Mutating a minibinder against an unannotated Terrabacteria protein

The target, an unannotated protein from the Terrabacteria group or possibly one domain of it: MTIHAGADNDWSVTVTQGAKRPTKAQPVSPEAVGRAVRELGDVTARDAVEAVISHAREEAARRVAELSRQLDEARTTLAALEQDV

The starting binder, 82 residues long: SNKTLTATTRLELIAYDPDDPGDYERYYLGDFERTGPASKKFKFLIAIIALAILMAKAQALAAKKGIKGWSAEAHIDWEENN

A model of the two together, with the target as the first chain:
């Protein structure tokens, strides 16, 4: 049985069994992950979930900062175009 | 009868250059073992926690090595105990 995951934060499972064709990717909700971790009481999995969430927060913060920078550049450009000498 | 399952999970990162995706490398991320009831529910729960651990280890290694393109795999082998 093989689980495949991509670089995106989309939680999905594709099951591959032997030489048979892979099954369709099945999305896994963050809530289902949280329930699984709590039900098993697995400390390693809990720490893993927290790490994934922390990385996602950091990535989102970087994206917000970059969008803010781009917005400021656009405002500067607009102001320059509207300015009389 | 109180059947149990032992799940043995091997984790790998598949790193590639997004500009040349046919040239890839595999990195070992570790393995782990869990034992629990021999049930569909336990198999599902193990698959979910394997995904979580896989993502955390893959993200950490990709960040450490500056890997831009990657995917990850968890290989799970089941052994039923009597």
């Amino acid at each position: 049985m093989t689980i495949h995951a991509g670089a995106d934060n989309d939680w999905s499972v594709t099951v591959t069994q032997g030489a048979k064709r892979p099954t369709k990717a099945q999305p896994v909700s963050p809530e289902a992950v949280g329930r699984a971790v709590r039900e098993l009481g697995d400390v390693t999995a809990r720490d893993a979930v927290e790490a994934v969430i922390s990385h996602a927060r950091e990535e989102a913060a970087r994206r917000v900062a970059e969008l803010s920078r781009q917005l400021d550049e656009a405002r500067t450009t607009l102001a320059a175009l509207e300015q009389d000498v | 009868s109180n059947k149990t399952l032992t799940a043995t999970t091997r984790l790998e990162l598949i790193a590639y250059d997004p500009d040349d995706p046919g040239d890839y490398e595999r990195y070992y991320l570790g393995d782990f073992e869990r034992t629990g009831p021999a049930s569909k529910k336990f198999k599902f729960l193990i698959a979910i926690i394997a995904l979580a651990i896989l993502m955390a280890k893959a993200q950490a290694l990709a960040a450490k090595k500056g890997i831009k393109g990657w995917s990850a795999e968890a290989h799970i082998d089941w052994e039923e105990n009597n």

The site had two parts. The target's N-terminal strand, M1 to A5, paired with the binder's third strand through backbone hydrogen bonds from A72, A74 and I76. Alongside, the binder's helix lay on a largely hydrophobic surface formed by the target's W11, V28, V33, A36, L40, A45 and A48. At the rim, binder R34 and K41 made salt bridges to target D42 and E39.

All structures and binding effects here were computed, not measured. Each variant was built on the best design so far, the incumbent, and compared with it.

Binding-wise, the I49V, E73D, A74V variant was predicted to be impaired. It could not be placed reliably on the target. Binder I49 had rested on the target's A36, L40, D42 and A45, and valine may have underfilled that space, though both strand mutations could have contributed.

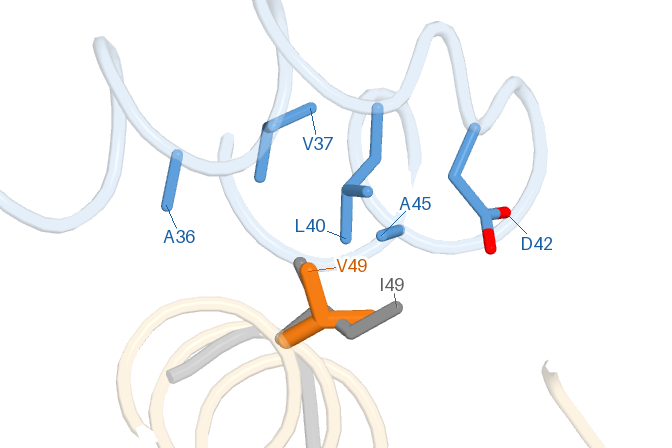
I49V near target A36, L40, D42 and A45, with the old side chain gray, the new one orange and target residues blue. In every panel, a dashed line is a polar contact in that particular model; the text follows the consensus of the predictions, so the two can differ.

With R34Y, A74Y and I76T in the binder, predicted affinity fell, and no dependable complex emerged. Tyrosine could not retain the salt bridge to target D42, and threonine offered less hydrophobic surface to target M1 and I3.

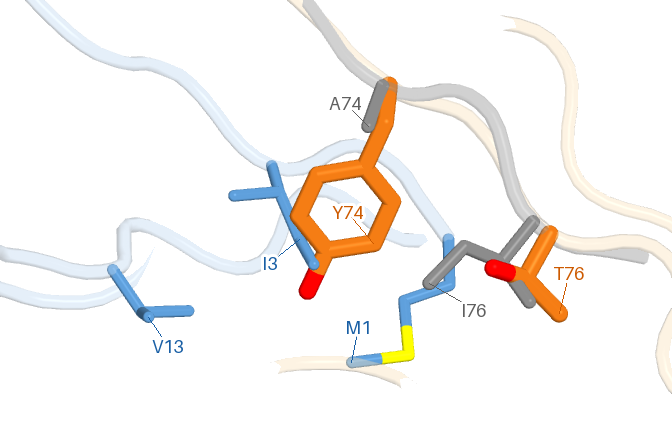
A74Y and I76T laid onto the earlier pose, near target M1, I3 and V13.

Introduced together, I53H, W70L and A72S compromised the computed affinity and left the binding mode uncertain. Binder I53 had covered the target's T44, A45 and A48, probably a poor setting for polar histidine, while leucine shrank the side chain over target G6 and A7.

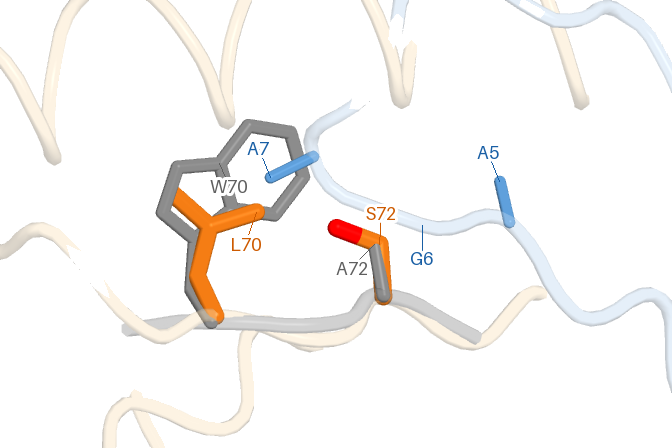
A72S and W70L laid onto the earlier pose, near target A5, G6 and A7.

The I49H, A74W variant was also modelled as a weaker binder, without a settled position. Histidine brought polarity to a mostly aliphatic patch, and tryptophan may have crowded the strand pairing at target I3.

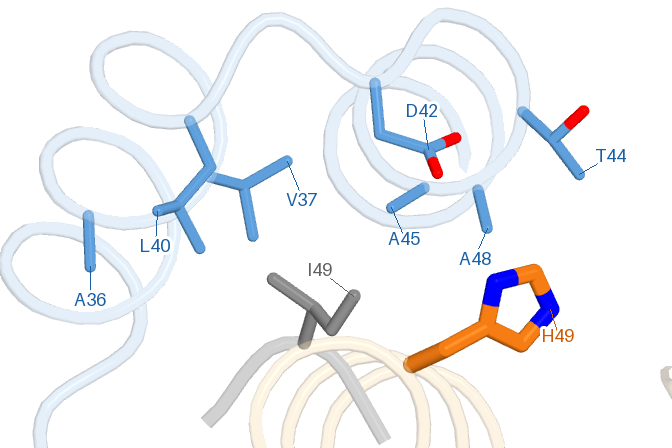
I49H near target A36, V37, L40, D42 and A45.

When A47V, I48F and I53M went in, predicted affinity dropped, and docking became unreliable. Binder I48 had sat against the target's V28, V33 and A36, where a rigid ring may fit badly, but it could not be singled out.

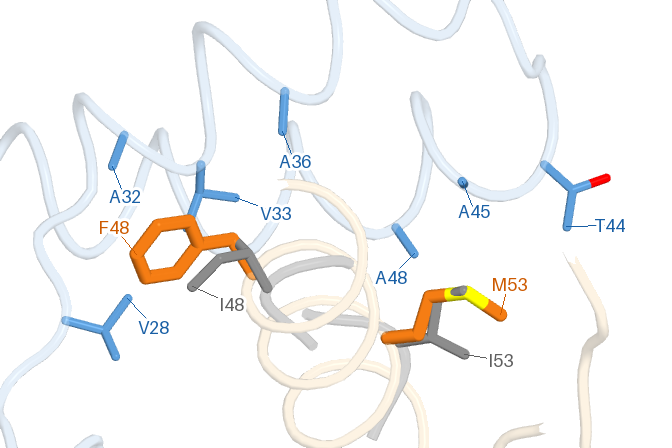
I48F and I53M near target V28, V33, A36, T44, A45 and A48.

A52L with A74V gave a lower expected affinity and no trustworthy complex. Both enlarged alanines lying close to the target, one against its W11 and one paired with its I3, so crowding was a plausible cause.

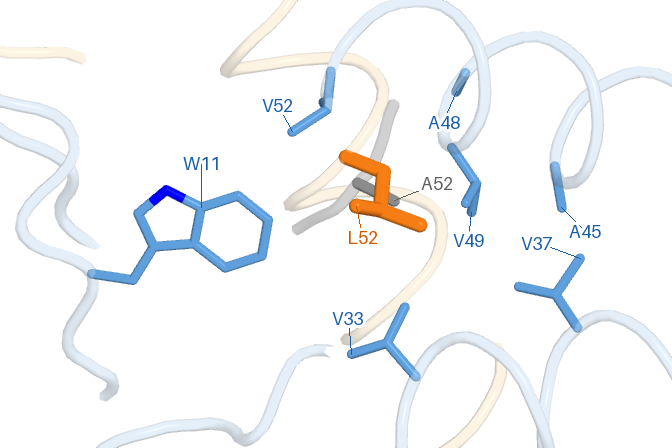
A52L near target W11, V33, V37, A45 and V49.

Predicted binding was impaired in the L45I, A56L, Q59Y variant, whose placement was unresolved. Leucine added bulk where binder A56 had met target A48, and tyrosine replaced the amide that had hydrogen-bonded to target N9. Either might have disturbed the helix's fit.

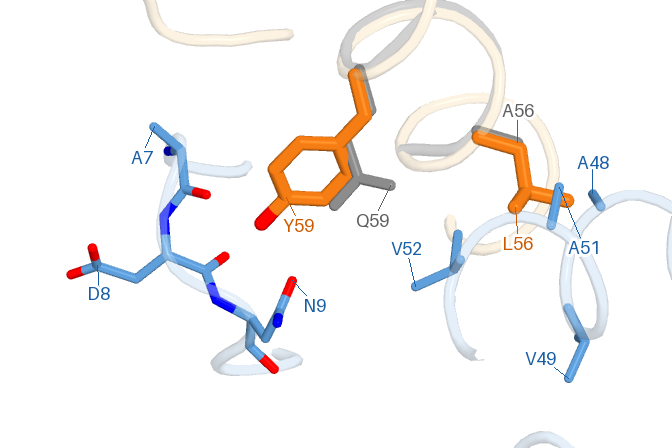
Q59Y and A56L laid onto the earlier pose, near target N9, A48, A51 and V52.

On adding R34K, K43T and W78F, computed affinity fell, again without a credible binding mode. The old contacts explained little: lysine kept the charge facing target D42, phenylalanine kept a ring for target M1, and binder K43 had no stable partner.

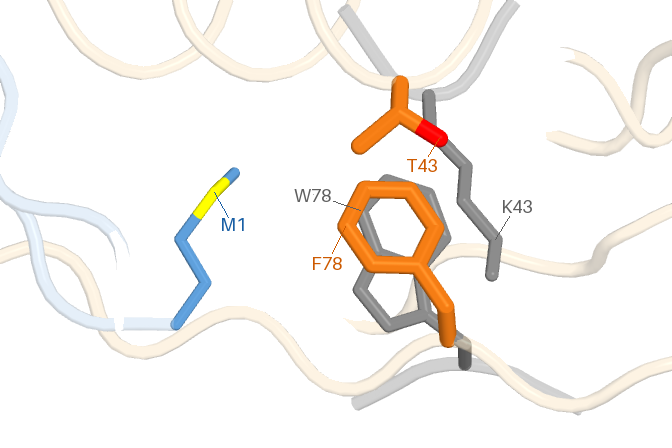
W78F and K43T, with target M1.

Together, I49P, I53Y and A74K compromised predicted affinity, and the complex was poorly defined. Proline probably distorted the binding helix, and lysine brought a charge near the target's hydrophobic I3.

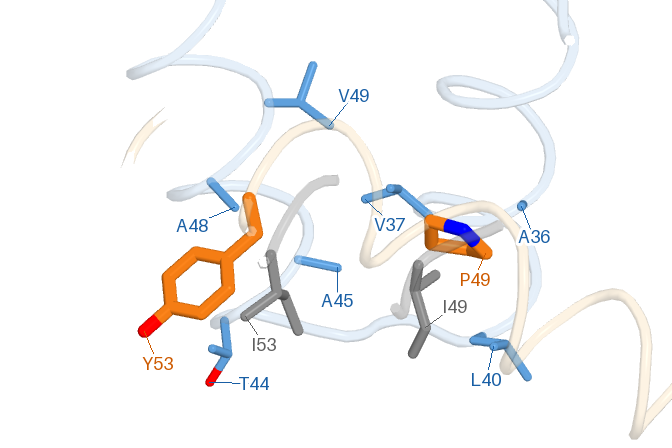
I49P and I53Y laid onto the earlier pose, near target A36, L40, T44, A45 and A48.

In the model, binding of the I48L, E73Y variant was greatly improved, and it became the incumbent. Leucine kept the target's V28, V33 and A36 and also reached A32. Tyrosine lost glutamate's hydrogen bond to target H4 but still lay across T2 and H4, and binder M55 gained target N9 and W11. Leucine favors helices and tyrosine strands, so both may have helped.

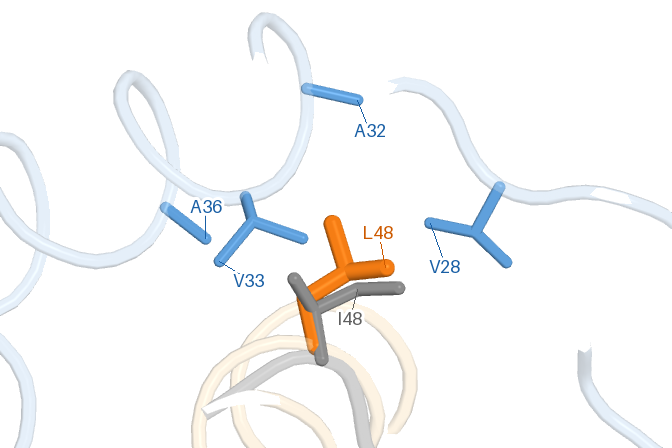
I48L against target V28, A32, V33 and A36.

When L48R, A52G and Q59E were put into this new incumbent, predicted affinity fell sharply, and no reliable placement remained. Arginine put a charge on the hydrophobic patch around target V33, while glycine removed the methyl touching target W11 and probably loosened the helix.

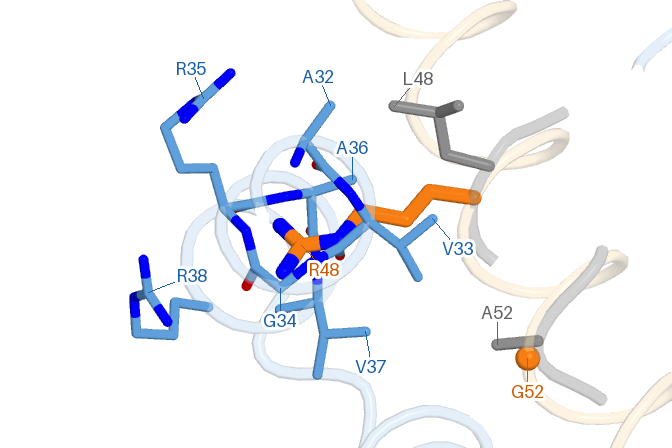
L48R and A52G laid onto the earlier pose, near target A32, V33, A36 and V37.

Introducing A47L, Q59N and I76L improved the computed affinity, and all three were carried forward. Binder A47 had only grazed the target's strand, whereas leucine reached I3 properly, a plausible source of the gain. Asparagine preserved the hydrogen bond to target N9 and the contact with H55. Binder L76 kept its backbone bond to target M1 and its contact with I3, although its side chain left M1, and binder L51 lost target I3 and W11.

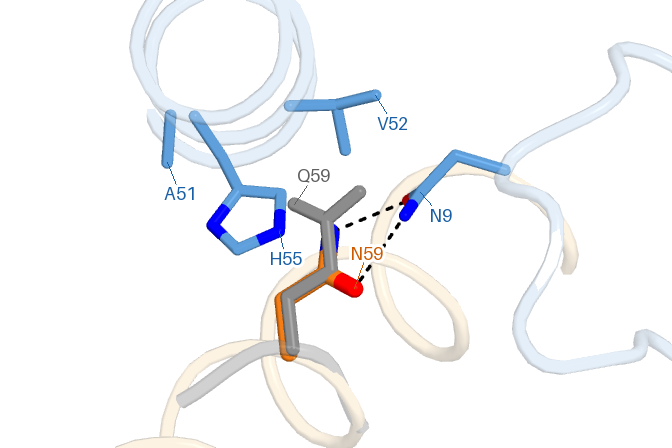
Q59N near target N9, A51, V52 and H55.

Binding was predicted to suffer in the L45Q, A72L variant. Glutamine still met target A36 and L40 and added a hydrogen bond to E39, while leucine added side-chain contact with target A5. Elsewhere, binder A74 gained target I3, but binder I49, W70 and S71 lost their holds on target A36, G6 and H4, respectively. Those losses may have outweighed the gains.

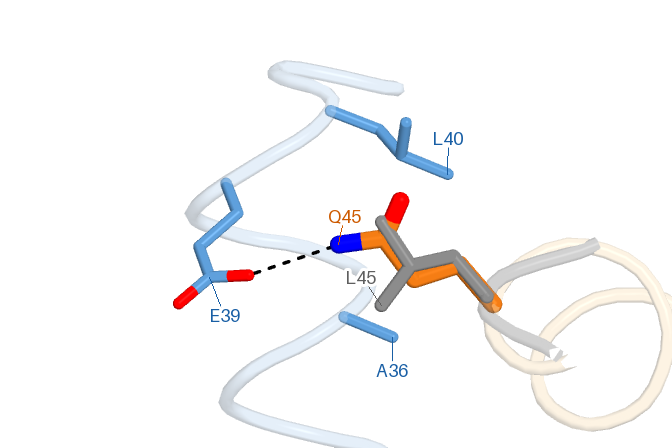
L45Q beside target A36, E39 and L40.

With L51Y, K64E and S71H, expected affinity declined. Tyrosine extended from target V28 to A5, W11 and V13, hydrogen-bonding to the W11 backbone, but binder A52 and M55 lost that tryptophan, suggesting that the ring displaced them. Histidine gave up serine's hydrogen bond to target H4, and binder position 64 remained without a steady contact.

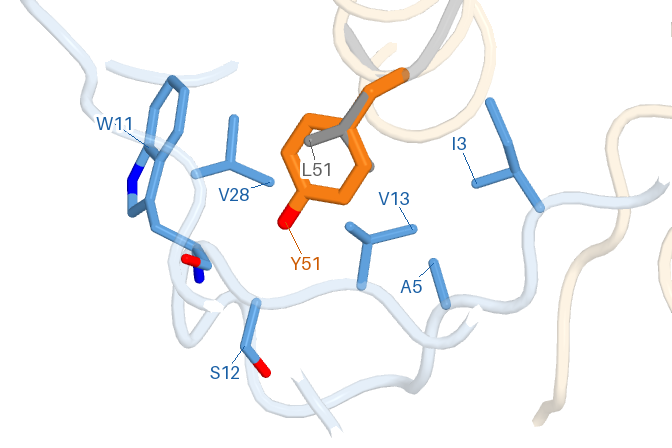
L51Y among target I3, A5, W11, V13 and V28.

I49K, L54H and W70F left predicted affinity severely compromised and the docking uncertain. Burying lysine where isoleucine had met the target's A36, V37, L40 and A45 was probably costly, though the other mutations were not tested apart from it.

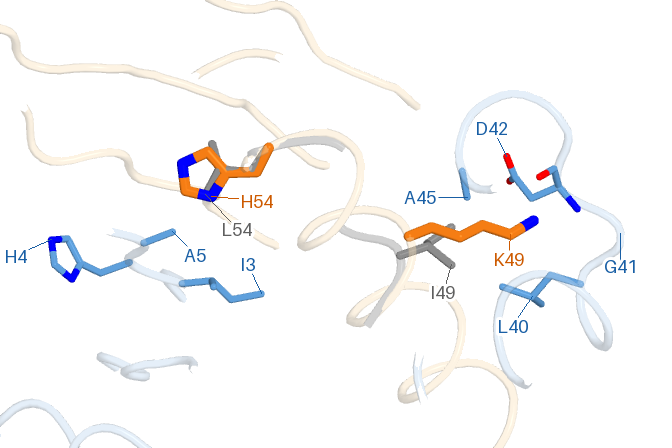
I49K and L54H laid onto the earlier pose, near target I3, A5, L40, D42 and A45.

Modelled binding was badly impaired in the L48F, S71T, A74N variant, which found no convincing position. Phenylalanine at binder position 48 and a larger residue at 74 had both appeared in earlier losers, consistent with limited room near target V33 and I3.

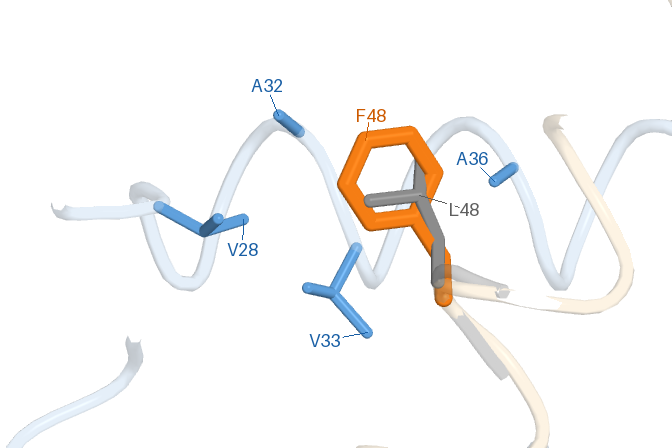
L48F near target V28, A32, V33 and A36.

When K41A, I49V and L76I were added, predicted affinity dropped steeply, with no dependable complex. Alanine removed the salt bridge to target E39, and valine again shortened a central hydrophobic side chain. Isoleucine at binder position 76 had been tolerated before, making it a less likely culprit.

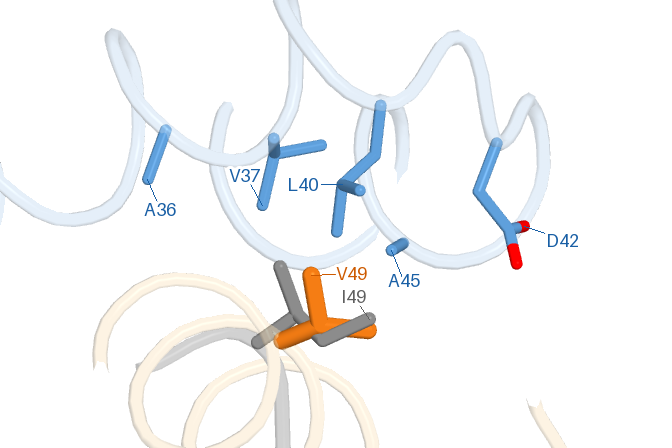
I49V near target A36, V37, L40 and A45.

L45H with N59H gave a much lower computed affinity. The histidines kept the old partners, target A36, E39 and L40 for the first and N9 and H55 for the second. Binder A52 lost target W11, binder H75 lost its packing against target T2, and binder L76 regained target M1. These small shifts did not readily explain so large a fall.

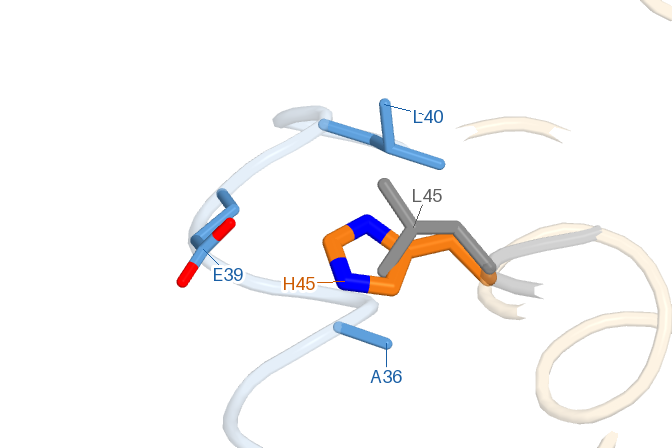
L45H beside target A36, E39 and L40.

Binding-wise, the S71H, H75D, W78F variant was predicted to be improved, and it became the incumbent. This time binder H71 both hydrogen-bonded to target H4 and lay against it. Aspartate kept the hydrogen bond to target T2, and phenylalanine still covered M1. Binder L51 and L54 gained target A5 and binder A74 gained target I3, while W70 left target G6 and A7. S71H and W78F had each appeared in a losing variant, so the accompanying mutations evidently mattered.

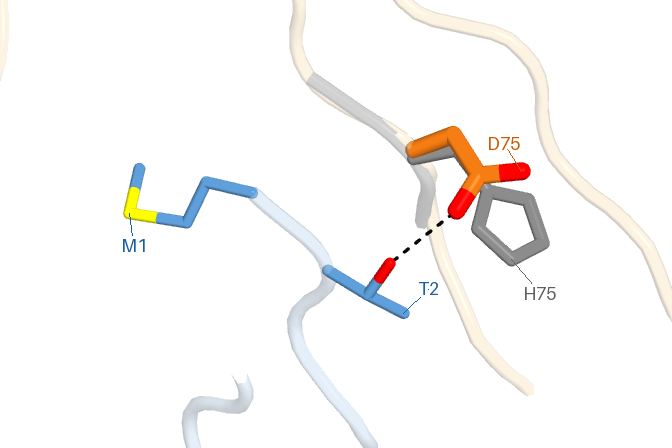
H75D beside target M1 and T2.

That design was the best overall, with a confidently modelled interface and predicted binding far better than the start. It carried A47L, I48L, Q59N, S71H, E73Y, H75D, I76L and W78F.

Its sequence: SNKTLTATTRLELIAYDPDDPGDYERYYLGDFERTGPASKKFKFLILLIALAILMAKANALAAKKGIKGWHAYADLDFEENN

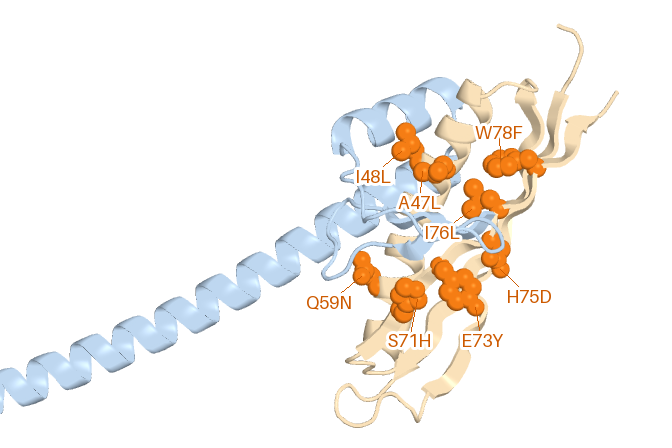
The final complex, target pale blue and binder pale orange, with side chains that differ from the start as orange spheres.

For this target, the predictions favored an aliphatic helix face beside a paired strand. On the binder's helix, that meant leucine at 45 against target L40, at 47 against I3, at 48 against A32, V33 and A36, and at 51 against V28. Isoleucines at 49 and 53 covered the region around target A45, with small alanines at 52 and 56 facing target W11 and A48. The best design also kept an amide at 59 for target N9 and positive charges at 34 and 41 for target D42 and E39.

On the binder's strand, the predictions favored alanine at 72 and 74, histidine at 71 and tyrosine at 73 over target H4, a hydrogen-bonding side chain at 75 for T2, and hydrophobic residues at 76 and 78 for M1. They argued against replacing I49 or I53, enlarging A74, and putting polar or aromatic side chains at 45 or 48. Because every mutation came with others, these preferences remain inferences from combinations.